How does a small protein hold on to a surface where oily and charged side chains lie side by side? That is the problem at this site on a GNAT family acetyltransferase from Gammaproteobacteria. One target helix presents Leu49 among the polar Gln45, Glu46, Arg50 and Gln53, and nearby strands carry both the basic Arg65 and Arg84 and the nonpolar Cys134, Val135 and Leu136.

The target sequence: MEIVEAQHTDFELFFSYLKDQLSENGAGDVPLFQPLPKGQCDVSQELKLRFLQGNEVDQSDAAWRKLWLAKDESGRIKGHIDLRRHGDDSCLHRVLLGMGVHHSCRKQGVGSKLIEVVSQFCTTSQTIDWIDLCVLSDNLPALNLYLKNGFVVIGEVTDQYRIDGESISETMMAKPIHQIHKSQAVT

The starting design, a 66-residue minibinder: GYRFYEEYRPLFESIARRYRGTPQYRQFLRLYRRYRPAFRRGMTRRETRQFFSELFRILPSRPFNF

Computed backbone of the complex, before any changes:
Amino acid sequence: MEIVEAQHTDFELFFSYLKDQLSENGAGDVPLFQPLPKGQCDVSQELKLRFLQGNEVDQSDAAWRKLWLAKDESGRIKGHIDLRRHGDDSCLHRVLLGMGVHHSCRKQGVGSKLIEVVSQFCTTSQTIDWIDLCVLSDNLPALNLYLKNGFVVIGEVTDQYRIDGESISETMMAKPIHQIHKSQAVT
Amino acid sequence: GYRFYEEYRPLFESIARRYRGTPQYRQFLRLYRRYRPAFRRGMTRRETRQFFSELFRILPSRPFNF
């Protein structure tokens, strides 16, 4: 399993992979990971454009979105992670994370490897201090992955969504990339 | 000839549905008008990139992963 930055030629295969992953939202024993009714998650034209155009611009651009892929030895996509702007120009030190792992590769450390690669990217940049994410509160496998990889809970919005007649809460989490110390006051 | 609006019609219709009557939709319409000569002539790759950069500044990413 190799983690690589997505190249322009990867995006058609990525969108096919992502469509398959989104079809699993709420299917069978899979918990909701997107706040949409089961069978209604698809790869819209807008989503494709956000990935394609976001890959063409600098991190300071509001449209910025960077994609990494987990590929098996045959070159098949088995997971992804992306970073994008979170907030406005006063928030450039924060990025928003999205990710997924193919069910055939779950519990093999692929999720942790994806998080490690983007954490190292943020460390090297020296301009990104926080990785933020949202996770549906009942998606315990994802929550536990994030906790294990240095994310902390910063809040929860109870009853954030009503999906198929069920109340769904949302958990917000953040991971510090650098130690930010209050005690560095000048005397 | 080929029109930029026809290629991205699903996107523009979705924007209208979500934002009609908002300041964001008014900003989108101003952006669209400014790029109309380029849409008719045929957009370069640079012009396309710039248009979507400006568009997604008006319509920022959602917190959830789409």

Every structure and outcome described here is computed, and none is measured. Each variant makes one swap in the template, the leading design at that point.

Q: What does F66L do at the binder's C-terminus?

A: Predicted binding is improved. Phe66 lies against the target's Leu18, Leu22 and Gln34, whereas leucine keeps Leu22 and meets Leu36 and Cys41. Elsewhere, the binder's Arg49 leaves target Val57. A smaller, branched side chain may settle more easily into this largely nonpolar patch than a flat ring does. F66L enters the template.

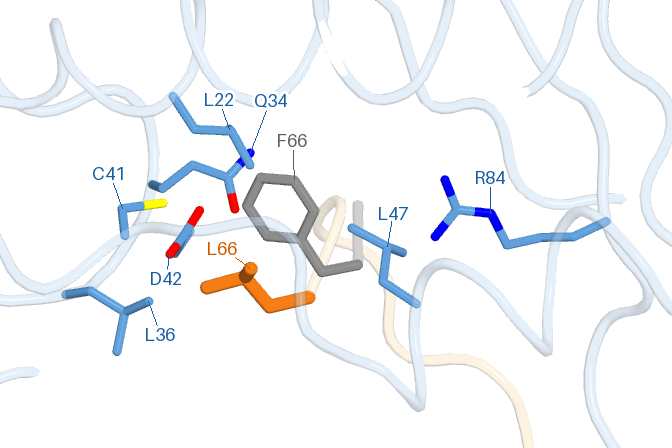
F66L, with the old side chain in gray, the new one in orange and target residues, including Leu22, Gln34, Leu36 and Cys41, in blue. The close-ups each come from a single predicted structure, whose polar contacts are dashed; a bond that most other predictions lack is treated as absent in the text.

Q: How does F56H fare in the binder's fourth helix?

A: Predicted affinity is far lower. Phe56 rests against the target's Leu49, Arg50 and Ala63, and with histidine the binder can no longer be placed reliably on the target. Histidine is still aromatic, but its nitrogens need hydrogen-bond partners, which this spot probably cannot supply. The template keeps Phe56.

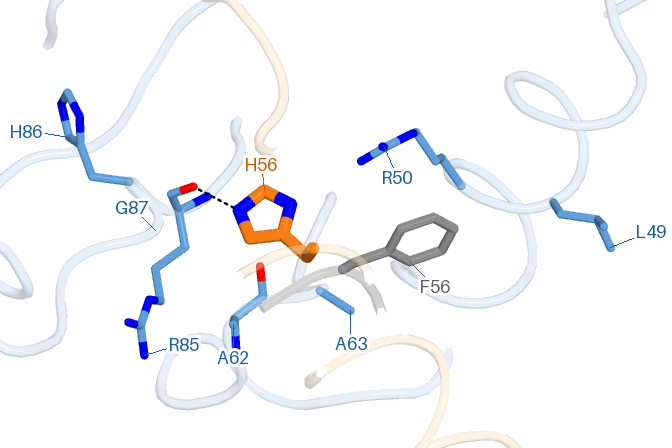
F56H, with target Leu49, Arg50, Ala62 and Ala63.

Q: What happens when N65Q lengthens an amide in the binder's tail?

A: Predicted binding is essentially unchanged. Asn65 hydrogen-bonds to the target's Arg84, while glutamine only brushes Arg84 and Gln34. That neutral hydrogen bond seems to be worth little, perhaps because water can replace it. The template stays as it is.

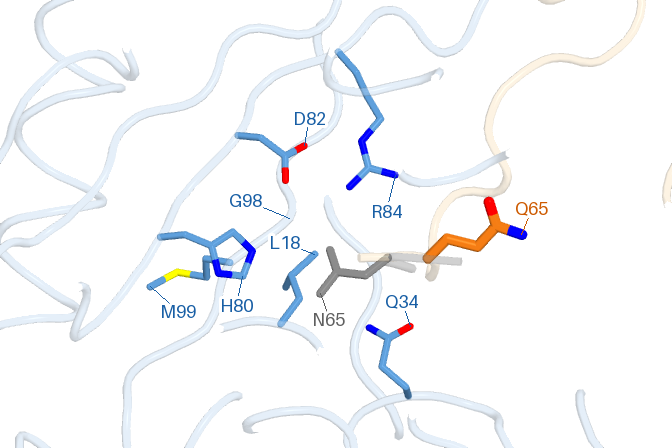
N65Q, with target residues including Gln34 and Arg84.

Q: What about L11Y, in the binder's second helix?

A: This swap is expected to reduce affinity. Leu11 makes a backbone hydrogen bond to target Gln45 and leans on Glu46. Tyrosine preserves both and also spreads over the target's Gln45 and Leu49. The contacts do not explain the setback, but they show that touching more of the target is not always a gain. Leu11 stays.

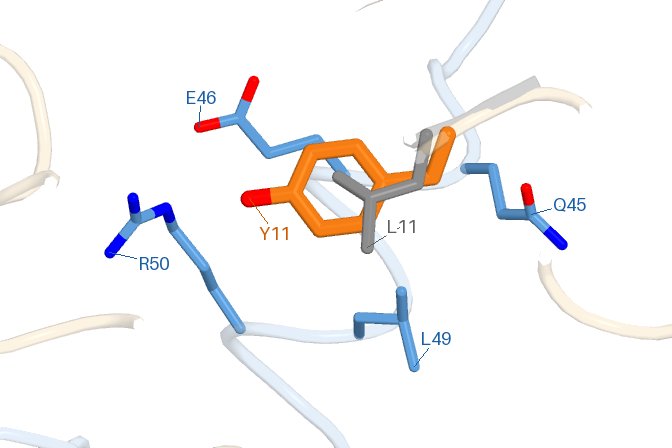
L11Y, with target Gln45, Glu46, Leu49 and Arg50.

Q: How does F56Y, which adds a hydroxyl to the binder's ring, turn out?

A: Predicted binding is sharply reduced. The fit of Phe56 against target Leu49, Arg50 and Ala63 gives way to a complex with no dependable arrangement. Tyrosine is larger than phenylalanine and histidine is smaller, yet both bring polar atoms, which suggests that the position needs a wholly nonpolar side chain. Phe56 is retained.

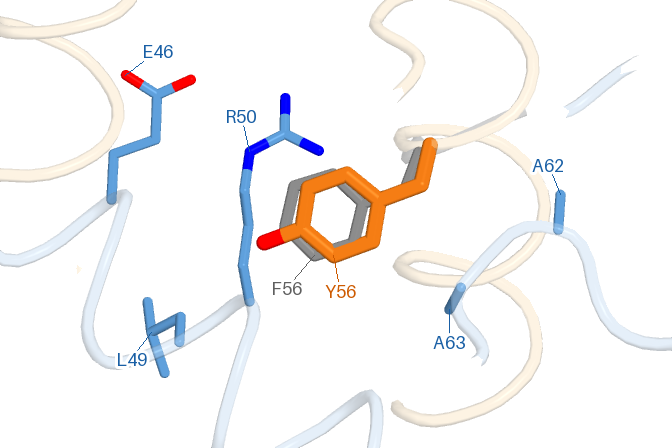
F56Y, with target residues including Leu49, Arg50 and Ala63.

Q: What follows from R62E, a charge reversal in the binder's tail?

A: Predicted affinity is lower. The backbone of Arg62 hydrogen-bonds to target Arg84, but glutamate only grazes Arg84 and Arg50. The binder's Pro60 gains a backbone bond to target Arg50, while its Ser61 loses touch with Arg84 and its Pro63 and Phe64 with Cys134. The acid forms no salt bridge and appears to unseat the tail. The swap is dropped.

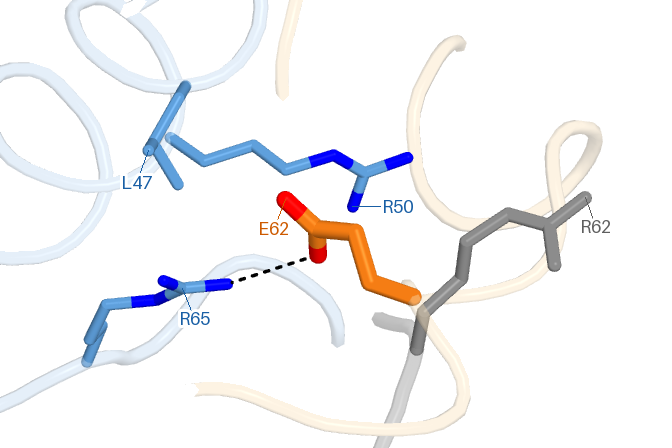
R62E, with target Leu47, Arg50 and Arg65.

Q: And P60D, near the start of that tail?

A: Predicted binding is reduced. Pro60 hardly reaches target Arg50, whereas aspartate bonds to it through the backbone. However, the binder's Leu59 and Arg62 lose their backbone bonds to target Arg50 and Arg84, respectively, and its Ser61 leaves Arg84. Proline's rigid ring may hold its neighbors in place. Pro60 remains.

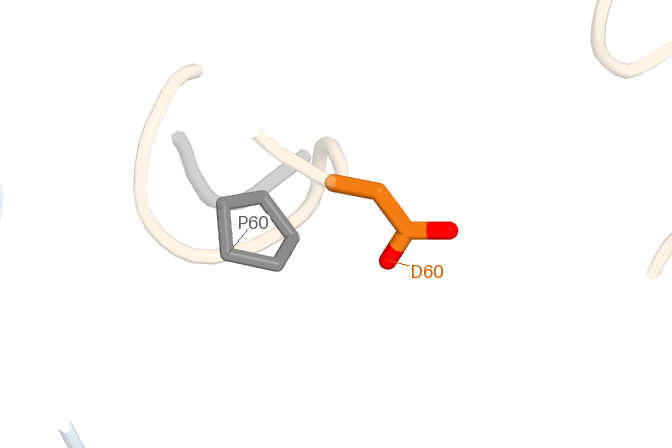
P60D, with the old binder laid onto the new pose and no target residue close enough to draw.

Q: What does N65D do, trading the binder's amide for an acid?

A: It is expected to enhance affinity. The hydrogen bond from Asn65 to target Arg84 is replaced by salt bridges to the target's Arg65 and Arg84. Since the neutral glutamine made no real difference, the negative charge is the likely source of the gain. N65D joins F66L in the template.

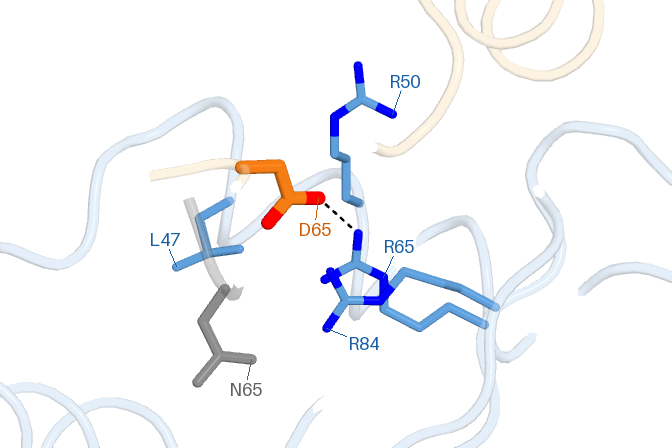
N65D, with the old binder laid onto the new pose, beside target Leu47, Arg50, Arg65 and Arg84.

Q: Does E7D, in the loop before the binder's second helix, change anything?

A: Predicted affinity is higher. Glutamate and aspartate make the same backbone hydrogen bond to target Gln45, and the only other change is that the binder's Leu66 moves off target Leu47. The contacts offer no explanation, although aspartate often stabilizes the start of a helix and might do so here. The template now carries F66L+N65D+E7D.

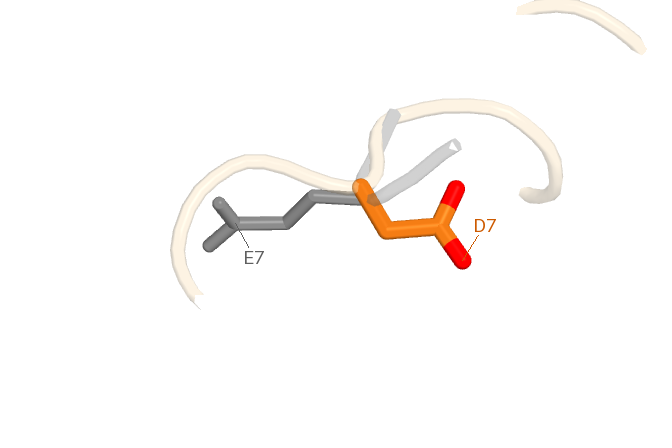
E7D, with no target residue near enough to be drawn.

Q: How does L59N fare, just past the binder's fourth helix?

A: Predicted binding is greatly reduced. Asparagine keeps the backbone bond that Leu59 makes to target Arg50 and adds a hydrogen bond to Glu46. The binder's Pro60 also meets target Gly87, and its Pro63 gains a backbone bond to Arg84. But the binder's Pro10 and Leu11 both let go of target Gln45. Leucine may help hold the second helix in position, a nonpolar role that an amide would fill poorly. Leu59 is kept.

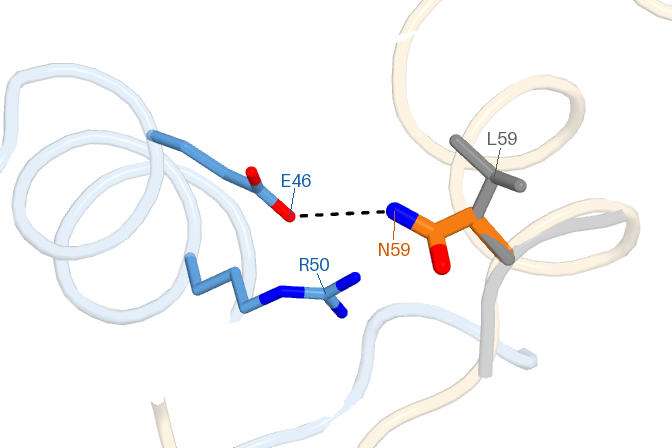
L59N, with target Glu46 and Arg50.

Q: What happens when F64G removes a side chain from the binder's tail?

A: Predicted affinity is about the same. Phe64 covers the target's Gln34, Pro35, Cys134, Val135, Leu136 and Glu170, while glycine merely skims Gln34, Cys134 and Glu170. The binder's Asp65 takes over from Arg62 in making a backbone bond to target Arg84, and its Phe56 and Leu66 pick up target Leu49 and Leu47, respectively. Either these adjustments compensate, or the ring contributes less than its footprint suggests. The template keeps Phe64.

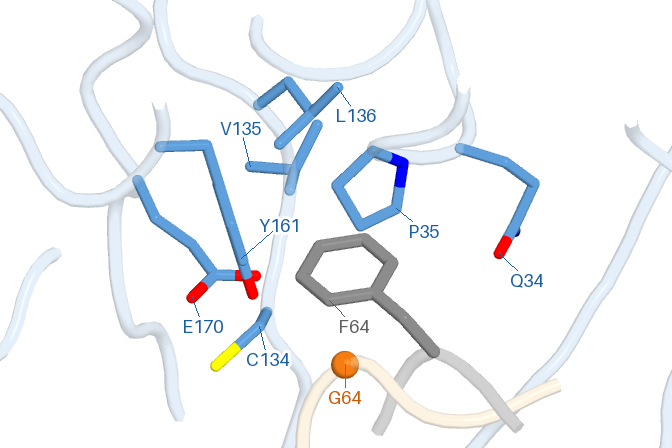
F64G, with target residues including Pro35, Cys134, Val135, Leu136 and Glu170.

Q: What is the effect of F52M in the binder's fourth helix?

A: It is expected to reduce affinity substantially. Methionine touches target Leu49 and Gln53, just as Phe52 does. The binder's Leu66 gains target Leu47, but its Leu11 loses the backbone bond to Gln45, as it did with L59N. A rigid ring may brace this part of the interface better than a flexible chain can. Phe52 stays.

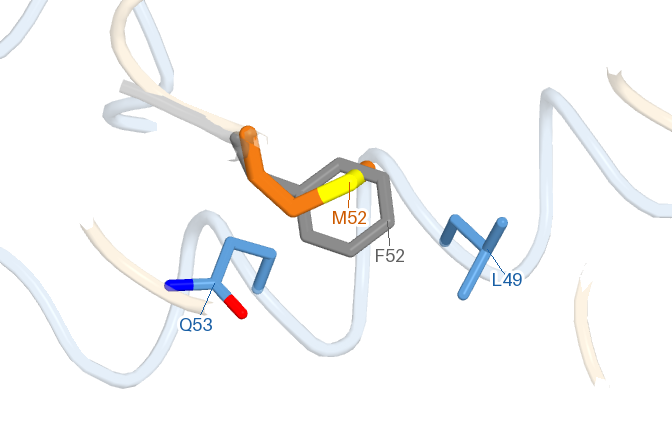
F52M, with target Leu49 and Gln53.

Q: What about S61A, which takes a hydroxyl from the binder's tail?

A: Predicted binding is effectively unchanged. Ser61 hydrogen-bonds to target Arg65 and lies against Arg84, and alanine keeps only the Arg84 contact. As with N65Q, a neutral hydrogen bond to an arginine seems dispensable. The swap is not carried forward.

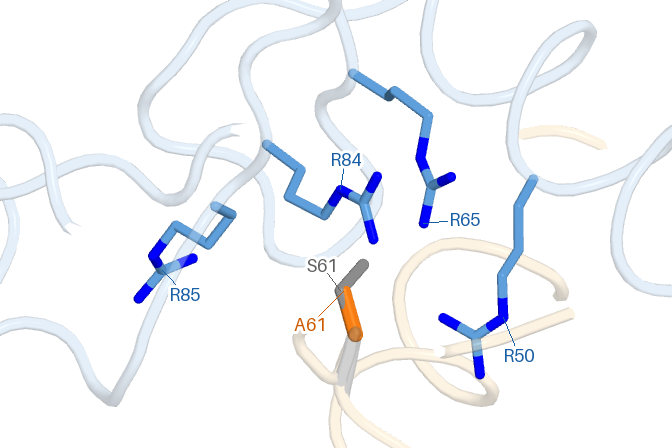
S61A, with target Arg50, Arg65, Arg84 and Arg85.

Q: How does Y5E, in the binder's first helix, turn out?

A: Predicted affinity is lower. Neither tyrosine nor glutamate makes lasting contact with the target, and the only change seen is that the binder's Asp65 comes up against target Leu47. The cause is unclear, though a third consecutive acid beside the binder's Glu6 and Asp7 could disturb its fold. Tyr5 remains.

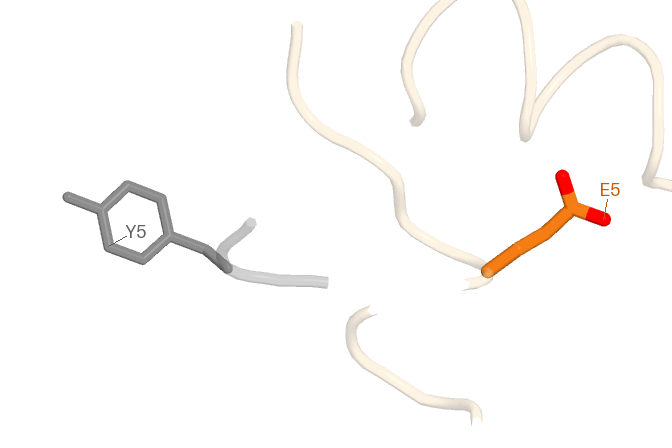
Y5E, with the old binder laid onto the new pose and no target residue within drawing range.

Q: What does Q24E do in the binder's third helix?

A: Predicted binding is reduced. Both glutamine and glutamate stay clear of the target, so the contacts cannot account for this. The added charge might act on the binder's own structure or at long range. The template keeps Gln24.

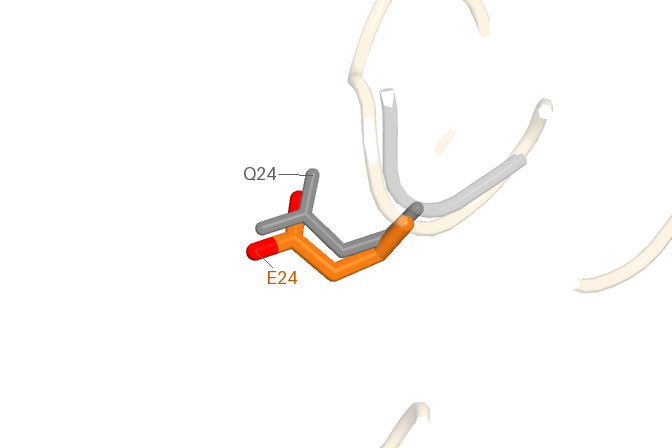
Q24E, with no target residue close enough to show.

The best design overall is E7D+N65D+F66L, with far higher predicted affinity than the start and a confidently modelled interface.

Its sequence: GYRFYEDYRPLFESIARRYRGTPQYRQFLRLYRRYRPAFRRGMTRRETRQFFSELFRILPSRPFDL

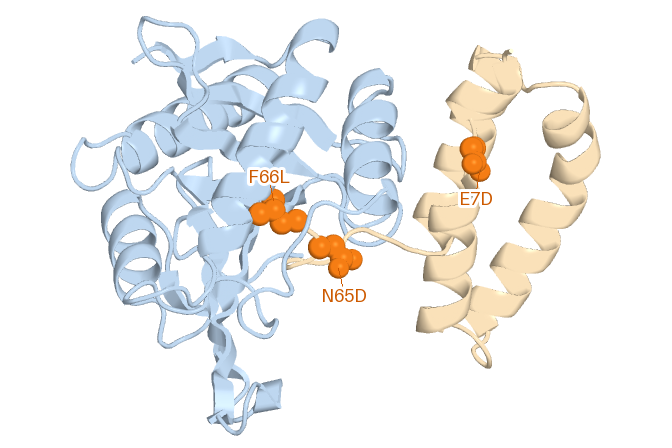
The whole final complex, with the target in pale blue, the binder in pale orange and the side chains changed by E7D+N65D+F66L as orange spheres.

Q: What does this target want from a binder?

A: The predictions favor nonpolar rings at binder positions 52 and 56, with Phe52 against target Leu49 and Gln53, and Phe56 against Arg50 and Ala63. They also favor leucine at binder positions 11 and 59, whose backbones bond to target Gln45 and Arg50, and aspartate over glutamate at position 7. Salt bridges from the binder's Arg18, Arg49 and Arg57 to target Glu46, Glu56 and Asp89 surround this core, though none was tested.

In the binder's tail, the predictions favor Pro60, Arg62, an acid at 65 and leucine at 66, beside target Leu22. The role of Asp65 is uncertain, because in the final model it sits near the like-charged target Glu46 and its salt bridges are absent. The binder's Ser61 hydroxyl and Phe64 ring each appear optional.

The swaps to avoid, by these predictions, are above all polar side chains at binder positions 56 and 59 and methionine at 52. Tyrosine at 11 and acids at 5, 24, 60 and 62 are also disfavored, so even near the target's arginines, the value of a negative charge seems to depend on exactly where it sits.